# Substitutions in a minibinder against epidermal fatty acid-binding protein

The target was fatty acid-binding protein, epidermal isoform X1, from Neognathae.

Target sequence: MAIDAFLGKWCLVSSEGFEEYMKELGVGMAMRKMGSMAKPDVYIIKDGDTITVKTESTFKTSQFSFKLGEKFEENTLDGRKTQTLVSLKDDGSMIQEQEWDGKKTIITRKLVDGQLVVECDMNGVKCVRVYQKA

Starting minibinder: SEEEEKEFYKQLRKEIKKVRIKQGKKYGIDDKIGDKADSIFRKDLEAFVTYLIKLAQKARKKDEALFEYLLYILDFIIQREIKYFNDSSDDDDD

Structure prediction before any mutation:
């Protein structure tokens, strides 16, 4: 029920700190530039218990699927293979935790005034990307 | 290292030449991209990457062969960066 508010197509409106966040993740210069210039659309889709987050840009399309509360192996767009857990908090936020090679990053998705706010944190290096419902 | 950088640029030039020959035969694309890339290349790899990305954005849906060519070059740079990251010691980060 609470996850239903996230469903749909989301278009990137603003981005702050993304290149710095990617650098902290260990992403190389060329991929950081492609990521920062891409302006992707994000689709969040539900089929039964399975949720899919699909990202489309001029350069690449990627997706991952999961069930809330169940760990899974994620092959990230930047080439990491992570153990990932996605959960919902009581306040409605969707929390995605990625762990790999003894490292951890947290991606928090919130709904604020009809916008999808995606907050990323790696070792205190923070990024905020805001999407509008299409 | 400086020697590793020289080898990277040497290999990148070889890949560009292969793609230019293949694309030139198919689409009549001449050495213009190669000449511009060579000029920027000597000065700043970041500027070269940014230039290629902008060209790819312009080429999308207008010249798909050029778009694919540009993505191939970008992917070559990206794959080298991934390999360098995986082969690097932790010392290089600090």
């Amino acid at each position: 029920m609470a996850i239903d508010a996230f469903l749909g197509k989301w278009c990137l409106v603003s981005s702050e700190g993304f290149e710095e966040y990617m650098k902290e993740l260990g992403v190389g210069m060329a991929m950081r530039k492609m990521g920062s210039m891409a302006k992707p659309d994000v689709y969040i889709i539900k089929d039964g218990d399975t949720i899919t987050v699909k990202t489309e840009s001029t350069f690449k399309t990627s997706q991952f699927s999961f069930k809330l509360g169940e760990k899974f192996e994620e092959n990230t767009l930047d080439g990491r293979k992570t153990q990932t857990l996605v959960s919902l908090k009581d306040d409605g936020s969707m929390i995605q935790e990625q762990e790999w090679d003894g490292k951890k990053t947290i991606i928090t998705r919130k709904l604020v005034d009809g916008q999808l706010v995606v907050e990323c944190d790696m070792n205190g290096v923070k990024c905020v990307r805001v999407y509008q419902k299409a | 290292s400086e020697e590793e950088e020289k080898e990277f640029y040497k290999q990148l030039r070889k890949e560009i030449k292969k793609v230019r020959i293949k694309q030139g035969k198919k689409y009549g694309i001449d050495d213009k991209i190669g000449d511009k890339a060579d000029s920027i290349f000597r000065k700043d790899l970041e500027a070269f990457v940014t230039y290629l990305i902008k060209l790819a954005q312009k080429a999308r849906k207008k010249d798909e062969a050029l778009f694919e060519y540009l993505l191939y070059i970008l992917d070559f740079i990206i794959q080298r960066e991934i390999k360098y990251f995986n082969d690097s010691s932790d010392d290089d980060d600090d």

Every structure described here, like every gain, loss or tie, was estimated by computation rather than measured.

## Helices 3 and 4 against the target's helix

The first design changed the binder's I to S at position 53 and E to V at position 81, and it came out far behind the starting reference in the prediction. I53, on helix 3, had nestled among the target's K33, M34, M37 and F59. E81, on helix 4, had lain against target G28, M29 and A30, hydrogen bonding to the backbone of M29 and A30. Serine offers little hydrophobic surface and valine's side chain cannot hydrogen bond, so either could have been responsible. The variant could not be placed reliably on the target.

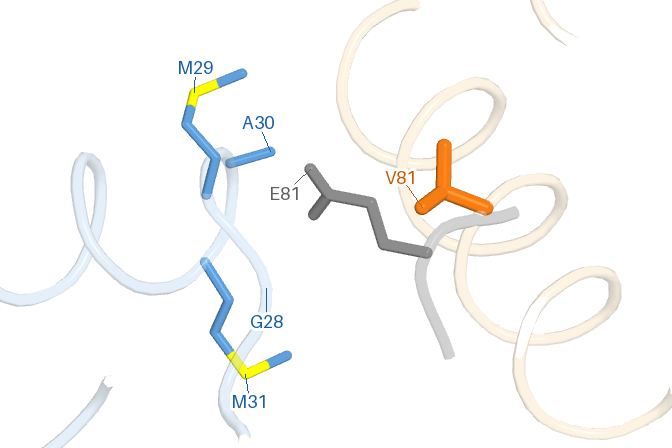
E to V at position 81, overlaid on the reference pose near target G28, M29, A30 and M31, with the old side chain gray, the new one orange and target residues blue. In every panel, a dashed line is a polar contact in that particular model; the text counts only contacts that most of the models share.

Substituting E to I at both positions 46 and 81 was expected to hurt badly. E46, on helix 3, had touched target M29 and formed a salt bridge with K33, while sitting near the like charge of target E19. Isoleucine would remove that repulsion, but also the salt bridge and, at position 81, the backbone hydrogen bonds. No dependable complex emerged, and the two effects could not be separated.

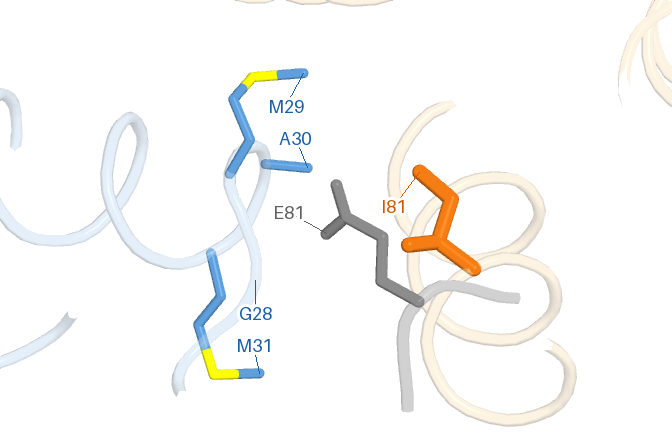
E to I at position 81, overlaid on the reference pose beside target G28 through M31.

With Q to S at position 57 and L to A at position 74, the prediction fell far behind the reference. Q57, on helix 3, had hydrogen bonded to the backbone of target M37 and leaned on F59, while L74, on helix 4, had met target M34. The shorter side chains plausibly fell short of these partners, although the model was too uncertain to show it.

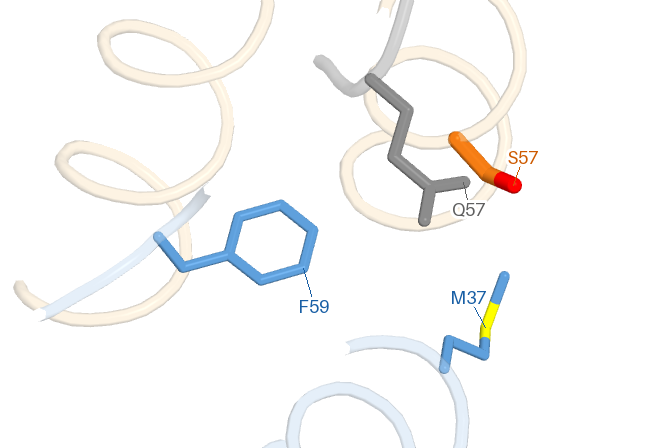
Q to S at position 57, overlaid on the reference pose with target M37 and F59.

The next design paired F to L at position 67 with E to F at position 81, and a large loss was predicted. F67, on helix 4, had rested against T58 in a target loop. Leucine would keep that site hydrophobic with less bulk, whereas phenylalanine at 81 would put a nonpolar ring where a carboxylate had met backbone. The binder found no convincing position, leaving each substitution's share unknown.

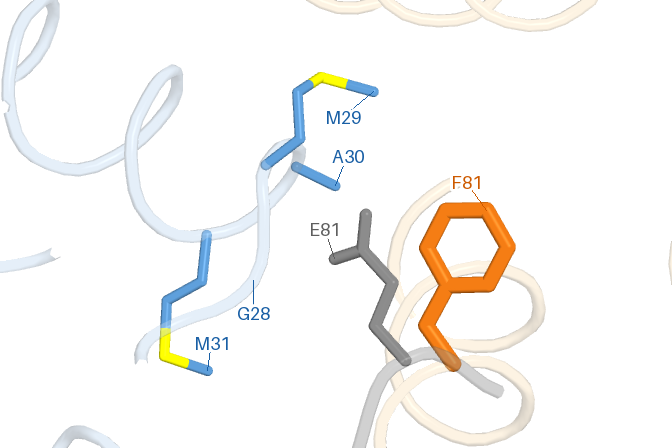
E to F at position 81, superimposed on the reference pose near target G28 through M31.

V to R at position 49, together with R to I at position 60, was expected to hurt severely. V49, on helix 3, had fitted against target M29, A30 and K33, and the binder's loop residue R60 had touched target T58. A long, positive arginine could have crowded the valine's site and repelled K33, but with two substitutions and no trustworthy structure, that remained a conjecture.

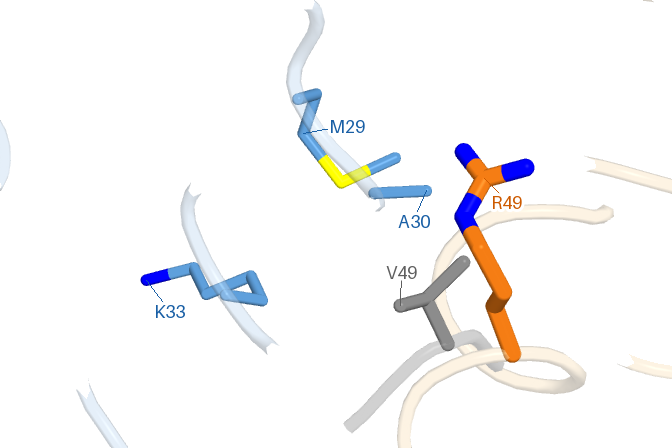
V to R at position 49, overlaid on the reference pose with target M29, A30 and K33.

On its own, E to L at position 81 came out far behind in the prediction. This single substitution was enough to leave the binder without a well-defined placement. Target M29 and A30 lay at the start of a helix, where backbone NH groups typically lack partners and the helix dipole favors a negative charge. E81 probably capped that helix end, which leucine could not do despite its similar size.

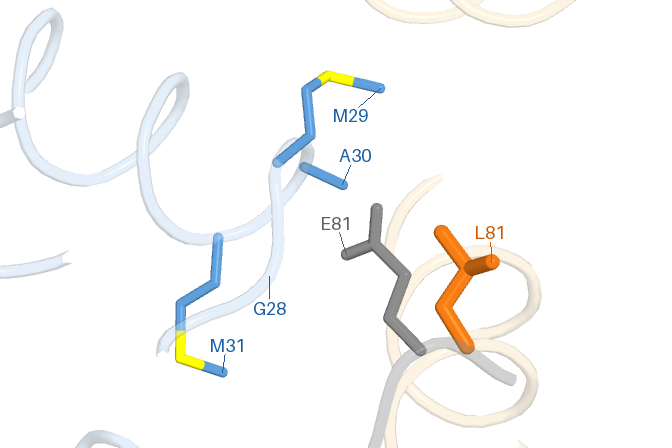
E to L at position 81, set on the reference pose beside target G28 through M31.

## The binder's loop and the rim of the interface

Changing R to K at position 60 made no appreciable difference to the prediction, so the starting design remained the reference. Lysine lay against target T58 as arginine had. Both are long, flexible and positive, and the contact apparently did not require arginine's guanidinium group.

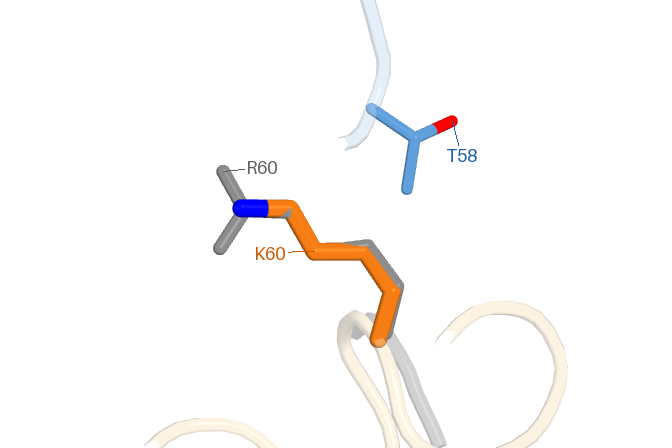
R to K at position 60, next to target T58.

L to W at position 45 came out about level and was not kept. On helix 3, the tryptophan met target M29, the same partner leucine had used. The site seemed to have room for a larger hydrophobic group, but the ring reached no additional target residue.

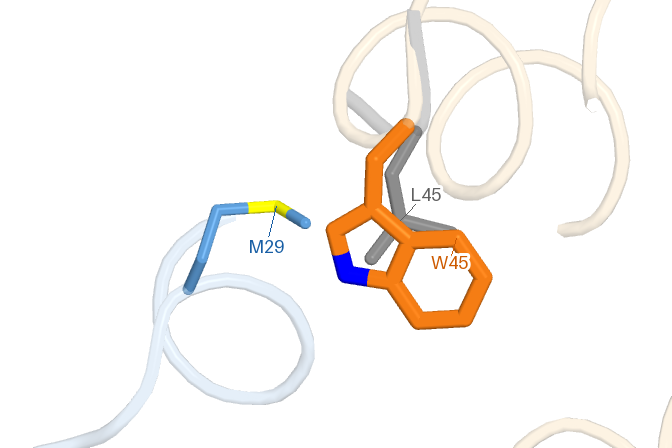
L to W at position 45, with target M29.

The substitution of Y to F at position 84 was expected neither to help nor to hurt. Neither ring made a lasting contact with the target from this spot on helix 4, which suggested that the tyrosine hydroxyl contributed little to the interface. The reference kept its tyrosine.

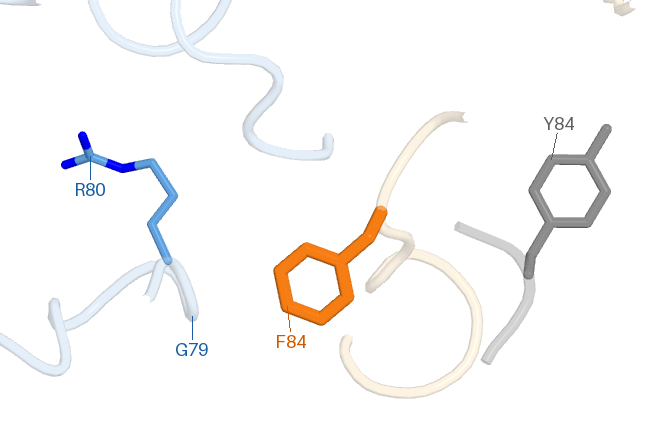
Y to F at position 84 near target G79 and R80, with the old binder overlaid on the new pose.

Taken alone, R to I at position 60 came out behind in the prediction. Isoleucine still touched target T58, but binder L74 lost its contact with target M34, and binder F85 lost target G26. A branched, hydrophobic residue in the loop may have shifted the seating of helix 4. The loss was milder than when V to R at position 49 accompanied it, implying that the arginine had done additional harm in that pair.

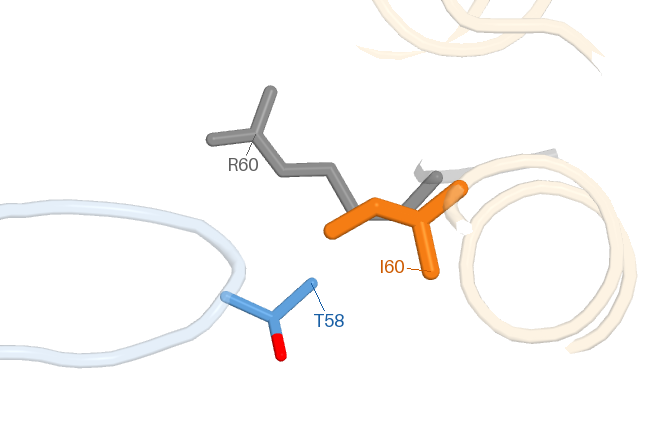
R to I at position 60, beside target T58.

## The start of the target's helix and its side

E to K at position 81 was expected to hurt greatly. The model gave no credible arrangement to replace glutamate's contacts with target G28, M29 and A30. Lysine is polar, but it donates hydrogen bonds and carries a positive charge, both presumably ill suited to exposed backbone NH groups.

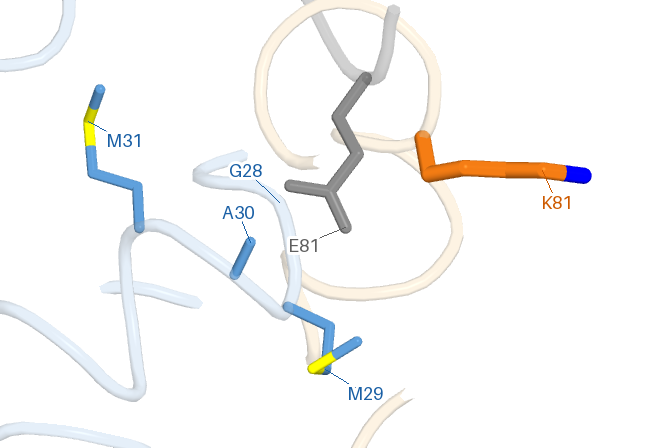
E to K at position 81, overlaid on the reference pose near target G28 through M31.

A design with E to M at position 81 also finished far behind in the prediction. Methionine is unbranched and has roughly glutamate's reach, yet the binder's placement was again unresolved. Shape alone therefore seemed insufficient, and the carboxylate's hydrogen bonds to target M29 and A30 were the likeliest missing ingredient.

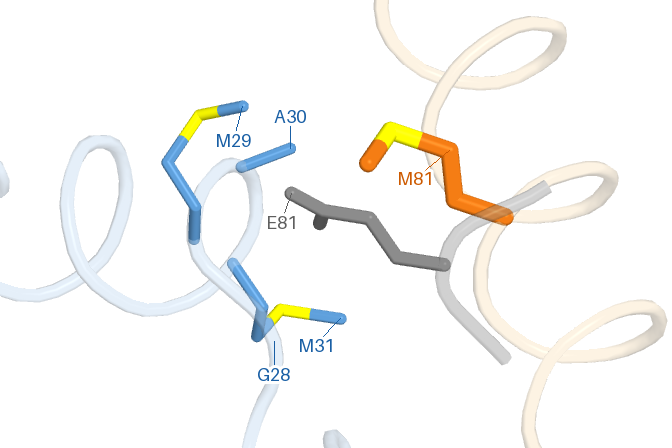
E to M at position 81, with target G28, M29, A30 and M31.

Combining F to A at position 48 with T to I at position 50 put the design far ahead in the prediction, and it became the reference. Both positions lay on helix 3. T50 had touched only target M37, whereas I50 reached K33 as well, plausibly because isoleucine suits both methionine and the aliphatic stem of lysine. Position 48 had no persistent target contact before or after, although removing its ring could have altered how the binder's helices settled, so neither substitution could be credited alone.

On helix 4, D75 gained a salt bridge with target K60 and I82 met target D78. Meanwhile, E81 stopped packing against target A30 but kept its backbone hydrogen bonds, and F85 left target G26.

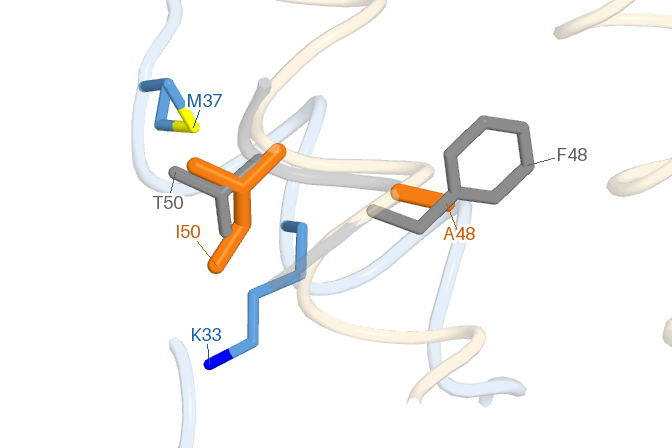
T to I at position 50 and F to A at position 48, with target K33 and M37.

On this new background, E to L at position 81 plus F to Y at position 85 was expected to hurt heavily. In the reference, F85 had rested on target G28, next to the backbone that E81 engaged. The variant had no reliable docking geometry. Leucine at 81 had already caused a large loss alone and could account for this one, leaving the tyrosine's effect unknown.

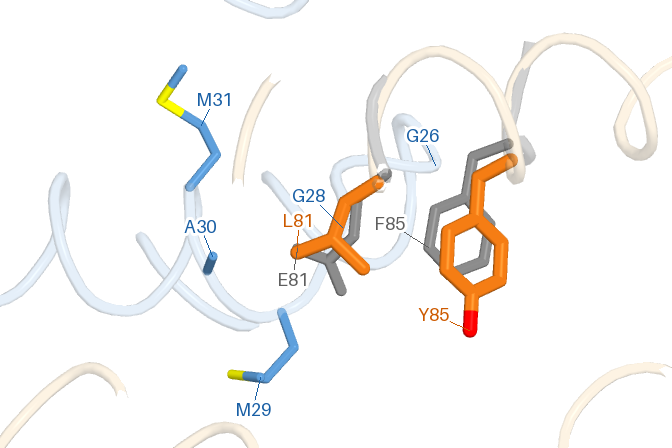
E to L at position 81 and F to Y at position 85, overlaid on the reference pose near target G26 and G28 through M31.

## Around the target's T58 loop, and binder helix 2

R to H at position 60 left the prediction essentially unchanged and was not carried forward. Histidine maintained the contact with target T58, and binder E81 again packed against target A30. Since histidine is mostly uncharged at neutral pH, this position seemed to need a polar residue, or one without isoleucine's branching near the backbone, more than a full positive charge.

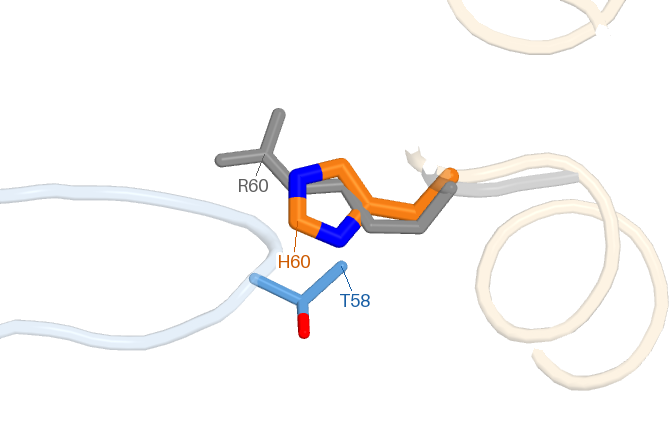
R to H at position 60, alongside target T58.

A to L at position 37 was expected to help, and this design took over as the reference. The residue sat on binder helix 2, where neither alanine nor leucine contacted the target consistently. The visible change at the interface was that E81 regained its packing against target A30, but the histidine design had done the same without benefit. The contacts thus did not explain the gain; better packing within the binder was one possibility.

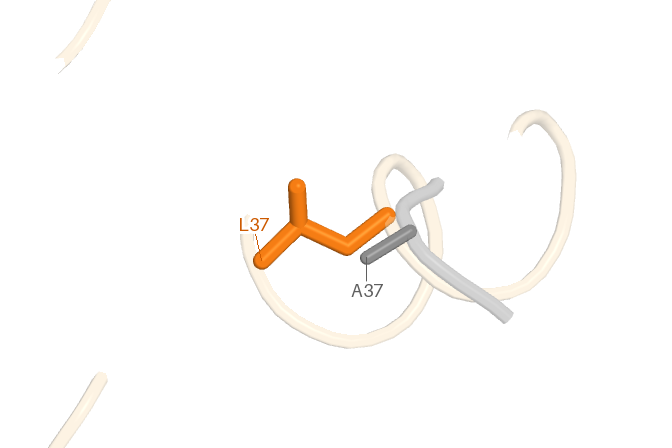
A to L at binder position 37, with no target residue near enough to be drawn.

With D to Q at position 75, the design came out about even with the reference in the prediction and was not adopted. The salt bridge from helix 4 to target K60 gave way to a glancing contact with F59. Elsewhere, binder R60 gained a hydrogen bond to the backbone of target T58, and binder L74 reached target F59. Either these contacts compensated or the salt bridge had been worth little.

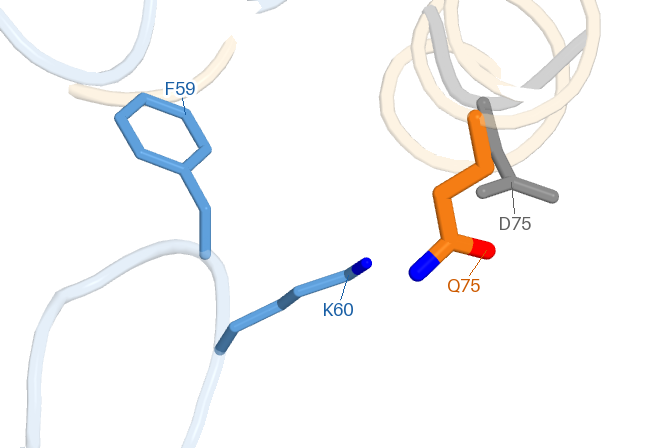
D to Q at position 75, with target F59 and K60.

## The interface as a whole

The best design carried A to L at position 37, F to A at position 48 and T to I at position 50. It came out far ahead of the start in the prediction, with a confidently modelled interface.

Final sequence: SEEEEKEFYKQLRKEIKKVRIKQGKKYGIDDKIGDKLDSIFRKDLEAAVIYLIKLAQKARKKDEALFEYLLYILDFIIQREIKYFNDSSDDDDD

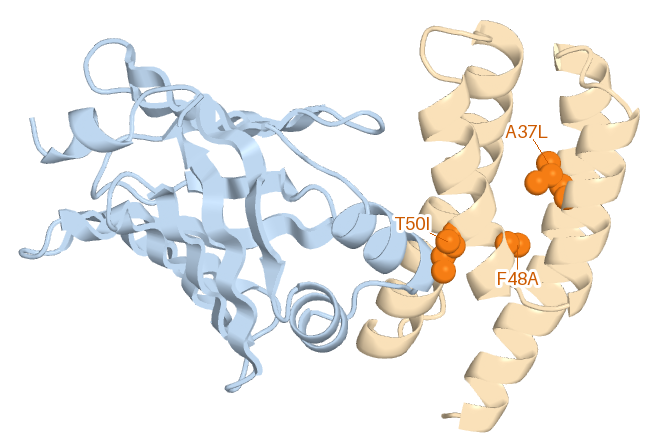
The final complex, with the target pale blue, the binder pale orange and side chains that differ from the start as orange spheres.

Above all, the predictions favored glutamate at binder position 81, hydrogen bonded to the backbone of target M29 and A30. Every design that replaced it fell far behind, including those with leucine, methionine or lysine as the only substitution.

They also favored a hydrophobic face over the target's methionine-rich helix and F59, supplied by binder V49, I50, I53, L71, L74, I77 and I78, and flanked by E46 pairing with target K33 and Q57 bonding to the backbone of target M37. Shrinking positions 53, 57 or 74, removing the charge at 46 and placing arginine at 49 all looked risky, although each was seen only in a double substitution. Isoleucine at 50 was favored in combination with alanine at 48, and leucine at 37 added a predicted gain from outside the interface.

The rim was more permissive, accepting tryptophan at 45, glutamine at 75 and phenylalanine at 84 with no expected benefit. At binder position 60, the predictions favored keeping a polar side chain, whether arginine, lysine or histidine, and avoiding isoleucine.